Engineer: The target is autophagy-related protein 8 (Atg8): MRSKFKDEHPFEKRKAEAERIRQKYADRIPVICEKVEKSDIATIDKKKYLVPADLTVGQFVYVIRKRIKLSPEKAIFIFVDEVLPPTAALMSSIYEEHKDEDGFLYITYSGENTFGDL

The starting design is this nanobody, numbered sequentially rather than by an antibody scheme: EVQLLESGGGEVQPGGSLRLSCAASGFDFDTIFTSWYRQAPGKQREWVSTIYDFGSIEYAESVKGRFTISRDNAKNTLYLQMSSLRAEDTAVYYCARRGFGTGGDYIAAEVVWGQGTLVTVKP

Predicted starting complex, target first:
Amino acid sequence: MRSKFKDEHPFEKRKAEAERIRQKYADRIPVICEKVEKSDIATIDKKKYLVPADLTVGQFVYVIRKRIKLSPEKAIFIFVDEVLPPTAALMSSIYEEHKDEDGFLYITYSGENTFGDL
Amino acid sequence: EVQLLESGGGEVQPGGSLRLSCAASGFDFDTIFTSWYRQAPGKQREWVSTIYDFGSIEYAESVKGRFTISRDNAKNTLYLQMSSLRAEDTAVYYCARRGFGTGGDYIAAEVVWGQGTLVTVKP
């Protein structure tokens, strides 16, 4: 799935913004989090996140749950490069492995545990 | 401003037990989850356990079955009960409280850290 953020912003502006963020907040990760297009889960109102390097993937998922006010009984899954990351992994480890060439980490979320499938 | 104070650290023999406490004081803080982390000498800080405001709990694989996180809301205190301690559990243990904040047009997680309490498991 192609990121709407990438479609709306030229590469050089995205790269300059990510570099500025990383320089200003050395212990923070600039993240773009967007809904998988076909999922019927609530659409998040803001896609830009500053994520502490020592936050786990599971903790980040909880941040997203709270932001979209998802009921406790409803499932949410996040994907990095179309794969479910381990919940105990640090976001800093995910960033180093999966950061985009522009310096952002791109994450999608869905109510389904399979990326892009219906 | 909220302050976090860990206590309960000390020296213990392998197989022993300790109970760590993290008392919060100060202003009301809109916390969404609270965690324990640890840092051994020369290593990066490692996540240990989290308790979320809904009450769900997560543990790092290395401590599952040996450590128990809990809280007492009346005392505004977070606990970590550690048992079957091993030499590799030697570290400074930190508690952390997390909430929401904003960084301009970004959503940022706020964090407050305690000062840490040392746990030493003798070899």

How does it sit?

Analyst: Every structure and outcome here is a model's prediction, not an experimental result. The binder's CDR3 runs along a target strand, with I107 pairing backbone to backbone with target K48 and L50. CDR1 and CDR2 gather around the target helix carrying Q59 and Y62, while framework residues Y37, W47 and W113 cover a patch formed by target D54, T56 and A88.

Engineer: What does the binder mutation D53->A in CDR2 do?

Analyst: Predicted affinity is essentially unchanged. Alanine still touches target Y62 but gives up the aspartate's hydrogen bond to it and the salt bridge with target K66, so those polar contacts seem dispensable. The starting design remains the baseline.

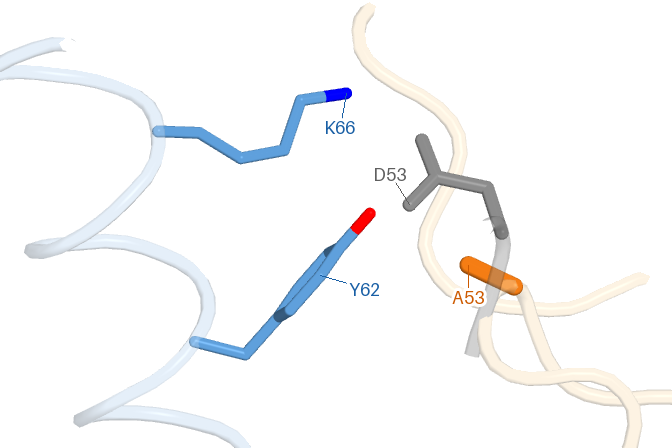
D53->A beside target Y62 and K66, with the old side chain gray, the new one orange and target residues blue. Dashes in these pictures mark polar contacts in a single prediction; some don't hold up in repeat predictions, and the text doesn't count them.

Engineer: And A108->L in CDR3?

Analyst: It is computed to be neutral. Alanine only grazes target R28 and L50, whereas leucine rests against both and reaches Y25. The added contact brings no evident benefit, so alanine stays.

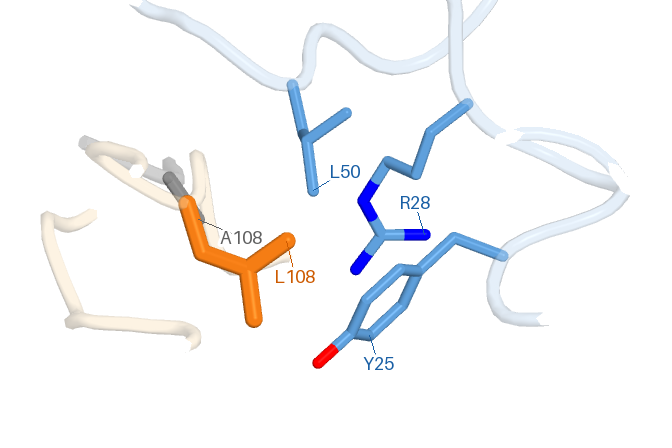
A108->L with target Y25, R28 and L50.

Engineer: What about an aromatic ring in CDR2, D53->F?

Analyst: Predicted affinity holds level. Like alanine, phenylalanine keeps contact with target Y62 while losing the hydrogen bond and the salt bridge to target K66. The ring offers no apparent advantage.

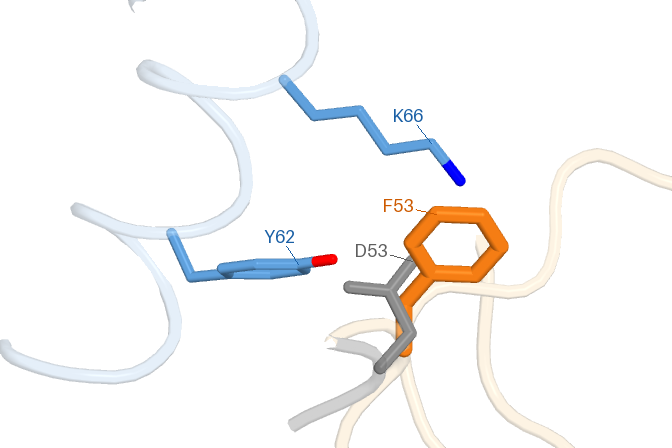
D53->F with target Y62 and K66.

Engineer: How does T50->N, also in CDR2, fare?

Analyst: The design is predicted to match the baseline. Asparagine preserves threonine's hydrogen bond to target Q59 and also lies against that residue, while binder Y52 loses its contact there. Gains and losses may cancel.

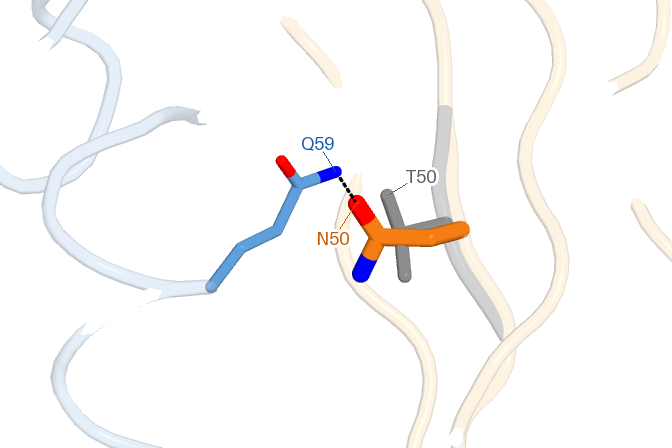
T50->N with target Q59.

Engineer: Suppose Y52->F removes a hydroxyl from that loop.

Analyst: The computed effect is negligible. Tyrosine leans on target Q59 and Y62, and phenylalanine keeps only Y62. Neither the hydroxyl nor this contact with Q59 looks essential.

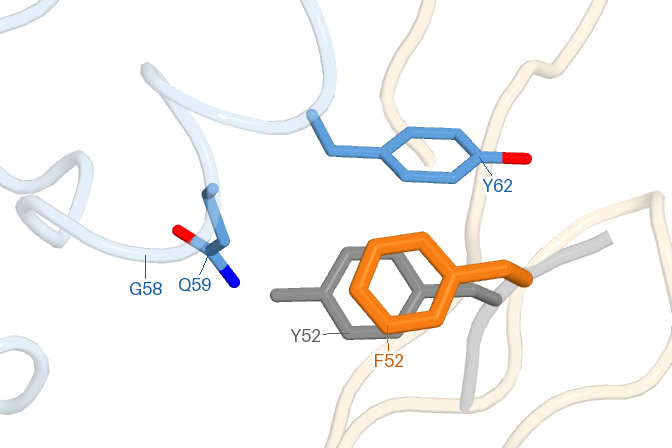
Y52->F with target G58, Q59 and Y62.

Engineer: What happens with a charge reversal, D53->K?

Analyst: Predicted affinity stays about the same. Lysine loses the aspartate's contacts with target Y62 and puts a positive charge near target K66, where there was a salt bridge. Both lysines are flexible, which may soften the repulsion.

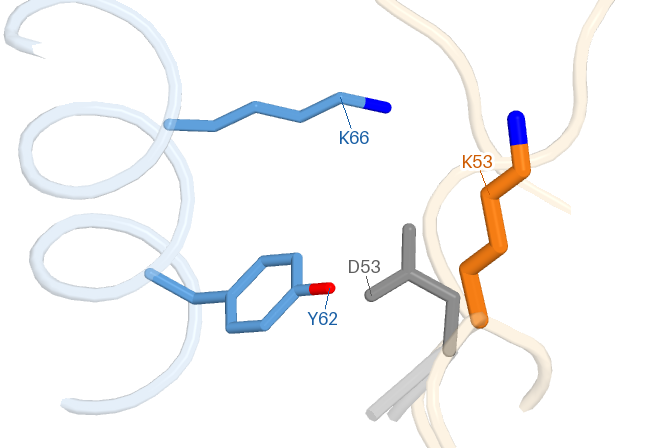
D53->K with target Y62 and K66.

Engineer: And a small polar residue there, D53->S?

Analyst: That is computed to be neutral too. Serine retains the hydrogen bond to target Y62 without the salt bridge to K66. Binder position 53 appears indifferent to both size and charge, and the baseline is still the starting design.

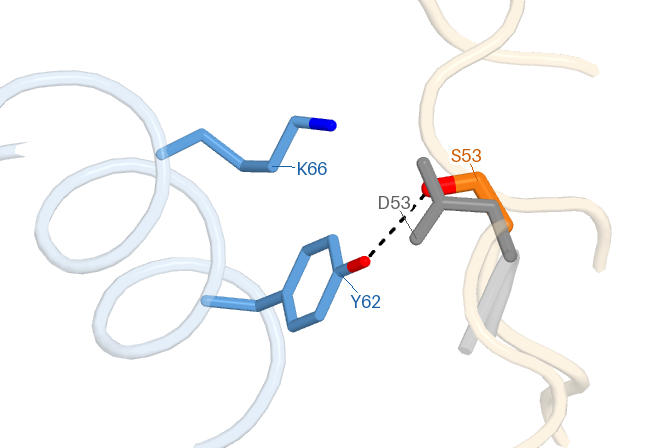
D53->S with target Y62 and K66.

Engineer: What does R98->F in CDR3 do?

Analyst: Predicted affinity increases greatly, and this design becomes the baseline. Arginine forms a salt bridge with target D54 and touches L55. Phenylalanine lies against both P52 and L55 of the target, a nonpolar patch that probably suits a ring better than a charged group, which is costly to remove from water.

The surroundings adjust as well. Binder framework residue R45 takes over the salt bridge with target D54, binder V111 meets target P52, and binder A109 gains a backbone hydrogen bond with target L50. The design thus seems to add hydrophobic contact while the target's acid keeps a partner.

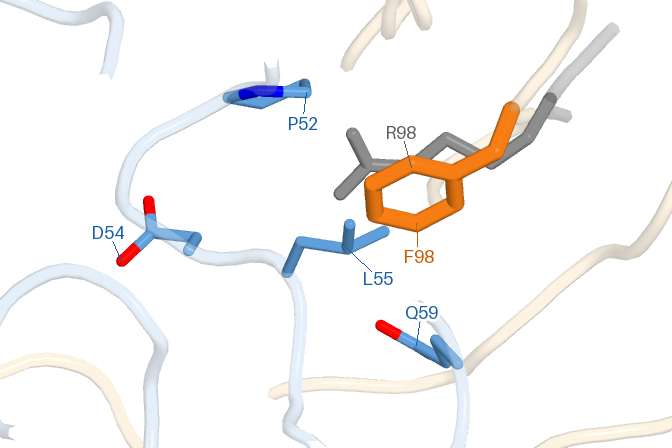
R98->F with target P52, D54, L55 and Q59.

Engineer: On that baseline, what about G104->K in CDR3?

Analyst: There is no appreciable change in predicted affinity. Glycine and lysine both hydrogen-bond to target K46 through their backbone, which may be why the side chain matters little. Glycine stays.

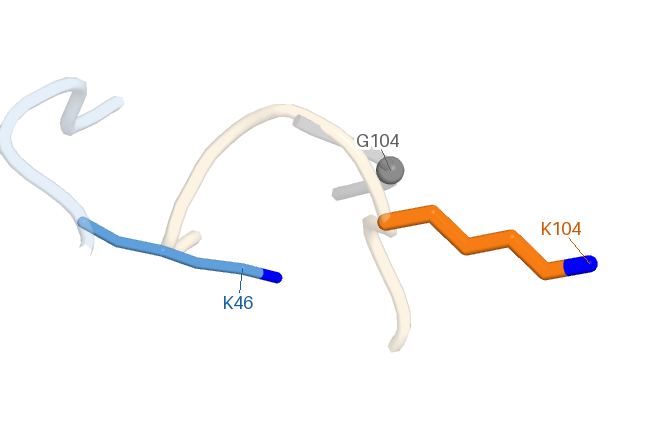
G104->K with target K46.

Engineer: And A109->V, further along the loop?

Analyst: The mutation is computed to be favorable and joins F98 in the baseline. Valine keeps alanine's backbone hydrogen bond with target L50 and adds contact with target V51, P52 and V63. Its branched side chain probably fills hydrophobic space that alanine leaves open, and valine generally suits an extended strand.

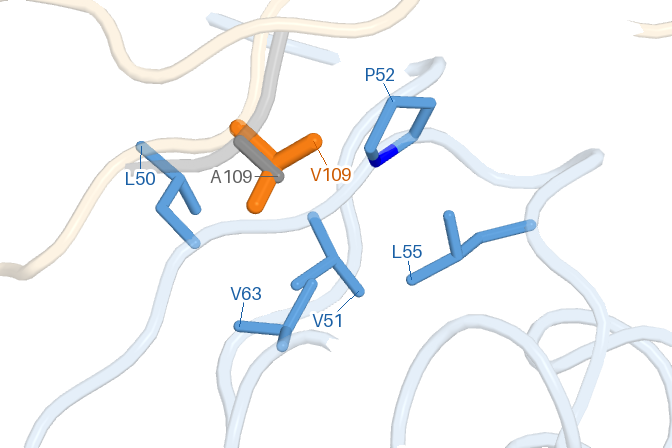
A109->V with target L50, V51, P52, L55 and V63.

Engineer: What if D105->Q removes a charge from CDR3?

Analyst: Predicted affinity barely moves. The aspartate's salt bridge and packing with target K48 give way to a hydrogen bond to the same lysine, apparently an adequate substitute. The mutation is not carried forward.

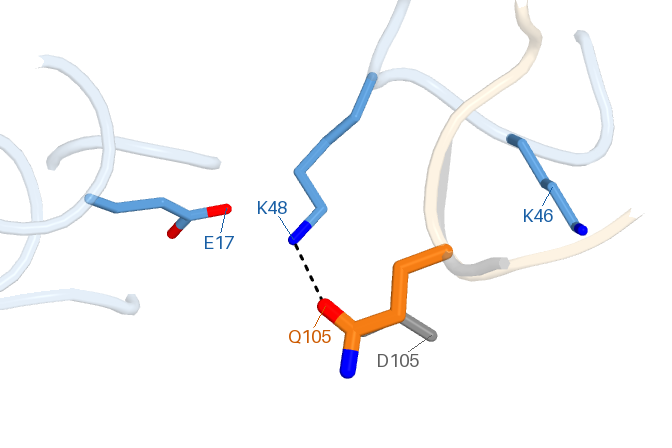
D105->Q with target E17, K46 and K48.

Engineer: How about Y106->D next to it?

Analyst: Predicted affinity decreases, so tyrosine stays. It hydrogen-bonds to target E17 and nestles among target I21, K48, Y49, L50 and F104. Aspartate forms a salt bridge with K48 but abandons the rest of that pocket and brings a negative charge near E17. Binder D105 also loses its own bridge to target K48. The cost could come from the missing ring, the new charge or both.

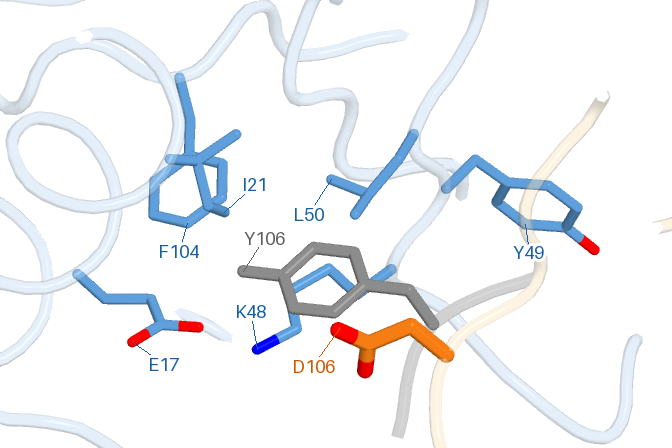
Y106->D with target E17, I21, K48, Y49, L50 and F104.

Engineer: What is the effect of F33->R in CDR1?

Analyst: It is computed to be strongly unfavorable and is dropped. In the baseline, phenylalanine lies against target L55, Q59 and Y62, while arginine retains only Y62. The likely problem is losing nonpolar cover over L55 and introducing a charge beside it. This echoes binder position 98, which also meets target L55 and also favors phenylalanine over arginine.

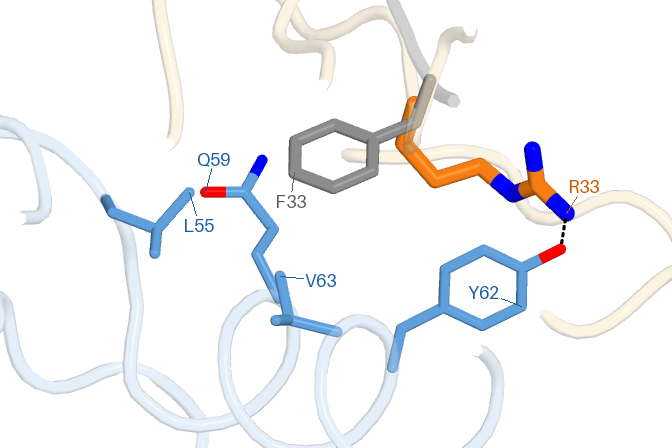
F33->R with target L55, Q59, Y62 and V63.

Engineer: And V111->Y in CDR3?

Analyst: This design shows a decrease in predicted affinity, so valine is kept. Tyrosine maintains valine's contact with target P52, reaches R28 and hydrogen-bonds to D27. Elsewhere, binder D105 comes near the like-charged target E17, but that also happens with the neutral G104->K. The contacts do not clearly explain the loss.

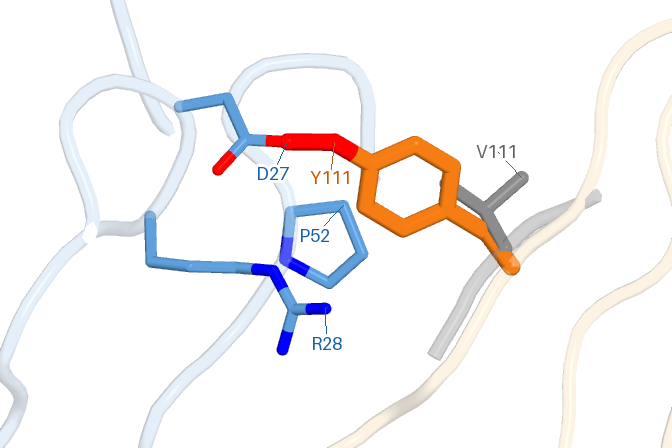
V111->Y with target D27, R28 and P52.

Engineer: What does I107->Y in the same loop do?

Analyst: It comes out about even in the predictions. Tyrosine preserves the backbone pairing with target K48 and L50 and the contacts with K46, Y49 and R67. It adds contact with target I44 and a hydrogen bond to D45, while binder F100 loses touch with target V63. There seems to be room for a ring but no net reward, so isoleucine stays.

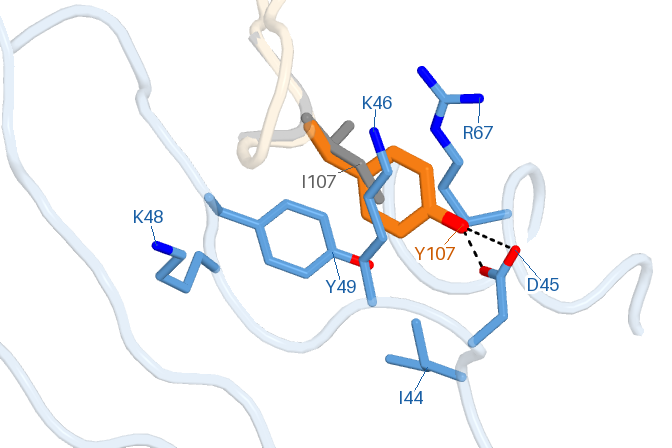
I107->Y with target I44, D45, K46, K48, Y49 and R67.

Engineer: Back at binder position 106, what about Y106->A?

Analyst: Predicted affinity is roughly unchanged, and the baseline stands. Alanine still touches target K48 and L50 but loses I21, Y49, F104 and the hydrogen bond to E17. Since removing the ring is tolerated, the penalty for aspartate more plausibly comes from placing a negative charge in a largely nonpolar pocket near target E17.

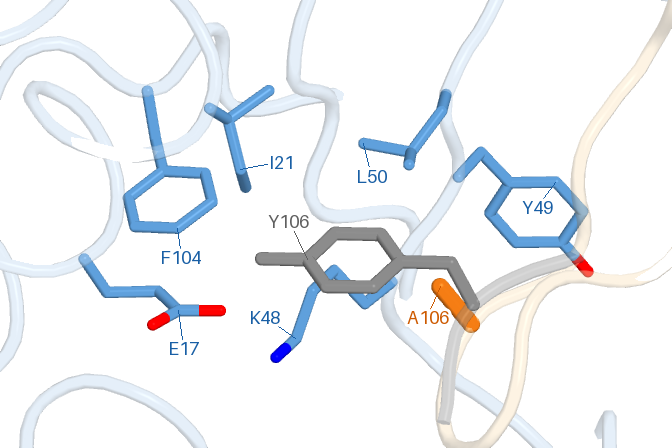
Y106->A with target E17, I21, K48, Y49, L50 and F104.

Engineer: And F54->D in the binder's CDR2?

Analyst: The mutation is computed to be neutral and is not kept. In the baseline, phenylalanine only brushes target Y62 and K66. Aspartate rests against Y62 and makes a backbone hydrogen bond to it, while binder F33 loses its contact there, perhaps an even trade.

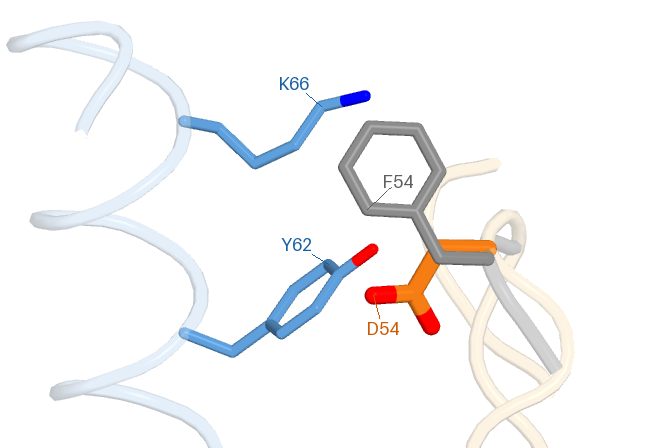
Binder F54->D with target Y62 and K66.

Engineer: Which design ranks highest overall?

Analyst: The one carrying R98->F + A109->V, which has a confidently modelled interface and a large increase in predicted affinity over the start. Its sequence is: EVQLLESGGGEVQPGGSLRLSCAASGFDFDTIFTSWYRQAPGKQREWVSTIYDFGSIEYAESVKGRFTISRDNAKNTLYLQMSSLRAEDTAVYYCARFGFGTGGDYIAVEVVWGQGTLVTVKP

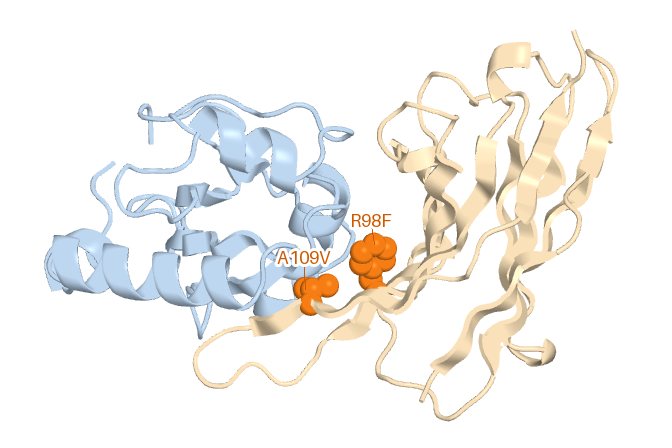
The whole final complex, with the target pale blue, the binder pale orange and the side chains from R98->F + A109->V as orange spheres.

Engineer: So what does this target want from a binder?

Analyst: The predictions favor nonpolar side chains over target V51, P52, L55 and V63: phenylalanine at binder positions 33 and 98, and valine at 109. Around that core, binder residues 107 and 109 pair through their backbones with the target strand at K48 and L50. Binder S35, Y37 and T50 hydrogen-bond to target Q59, and binder R45 partners target D54, though these designs do not isolate the worth of those polar contacts.

The predictions argue against arginine at binder positions 33 and 98, aspartate at 106, where tyrosine or alanine serves, and tyrosine in place of the compact valine at 111. Binder position 53 accepts varied chemistry, and 50, 52, 54, 104, 105, 107 and 108 each tolerate the substitution tried. Extra contacts at those positions do not raise predicted affinity; the computed gains come from fitting the hydrophobic patch around target P52.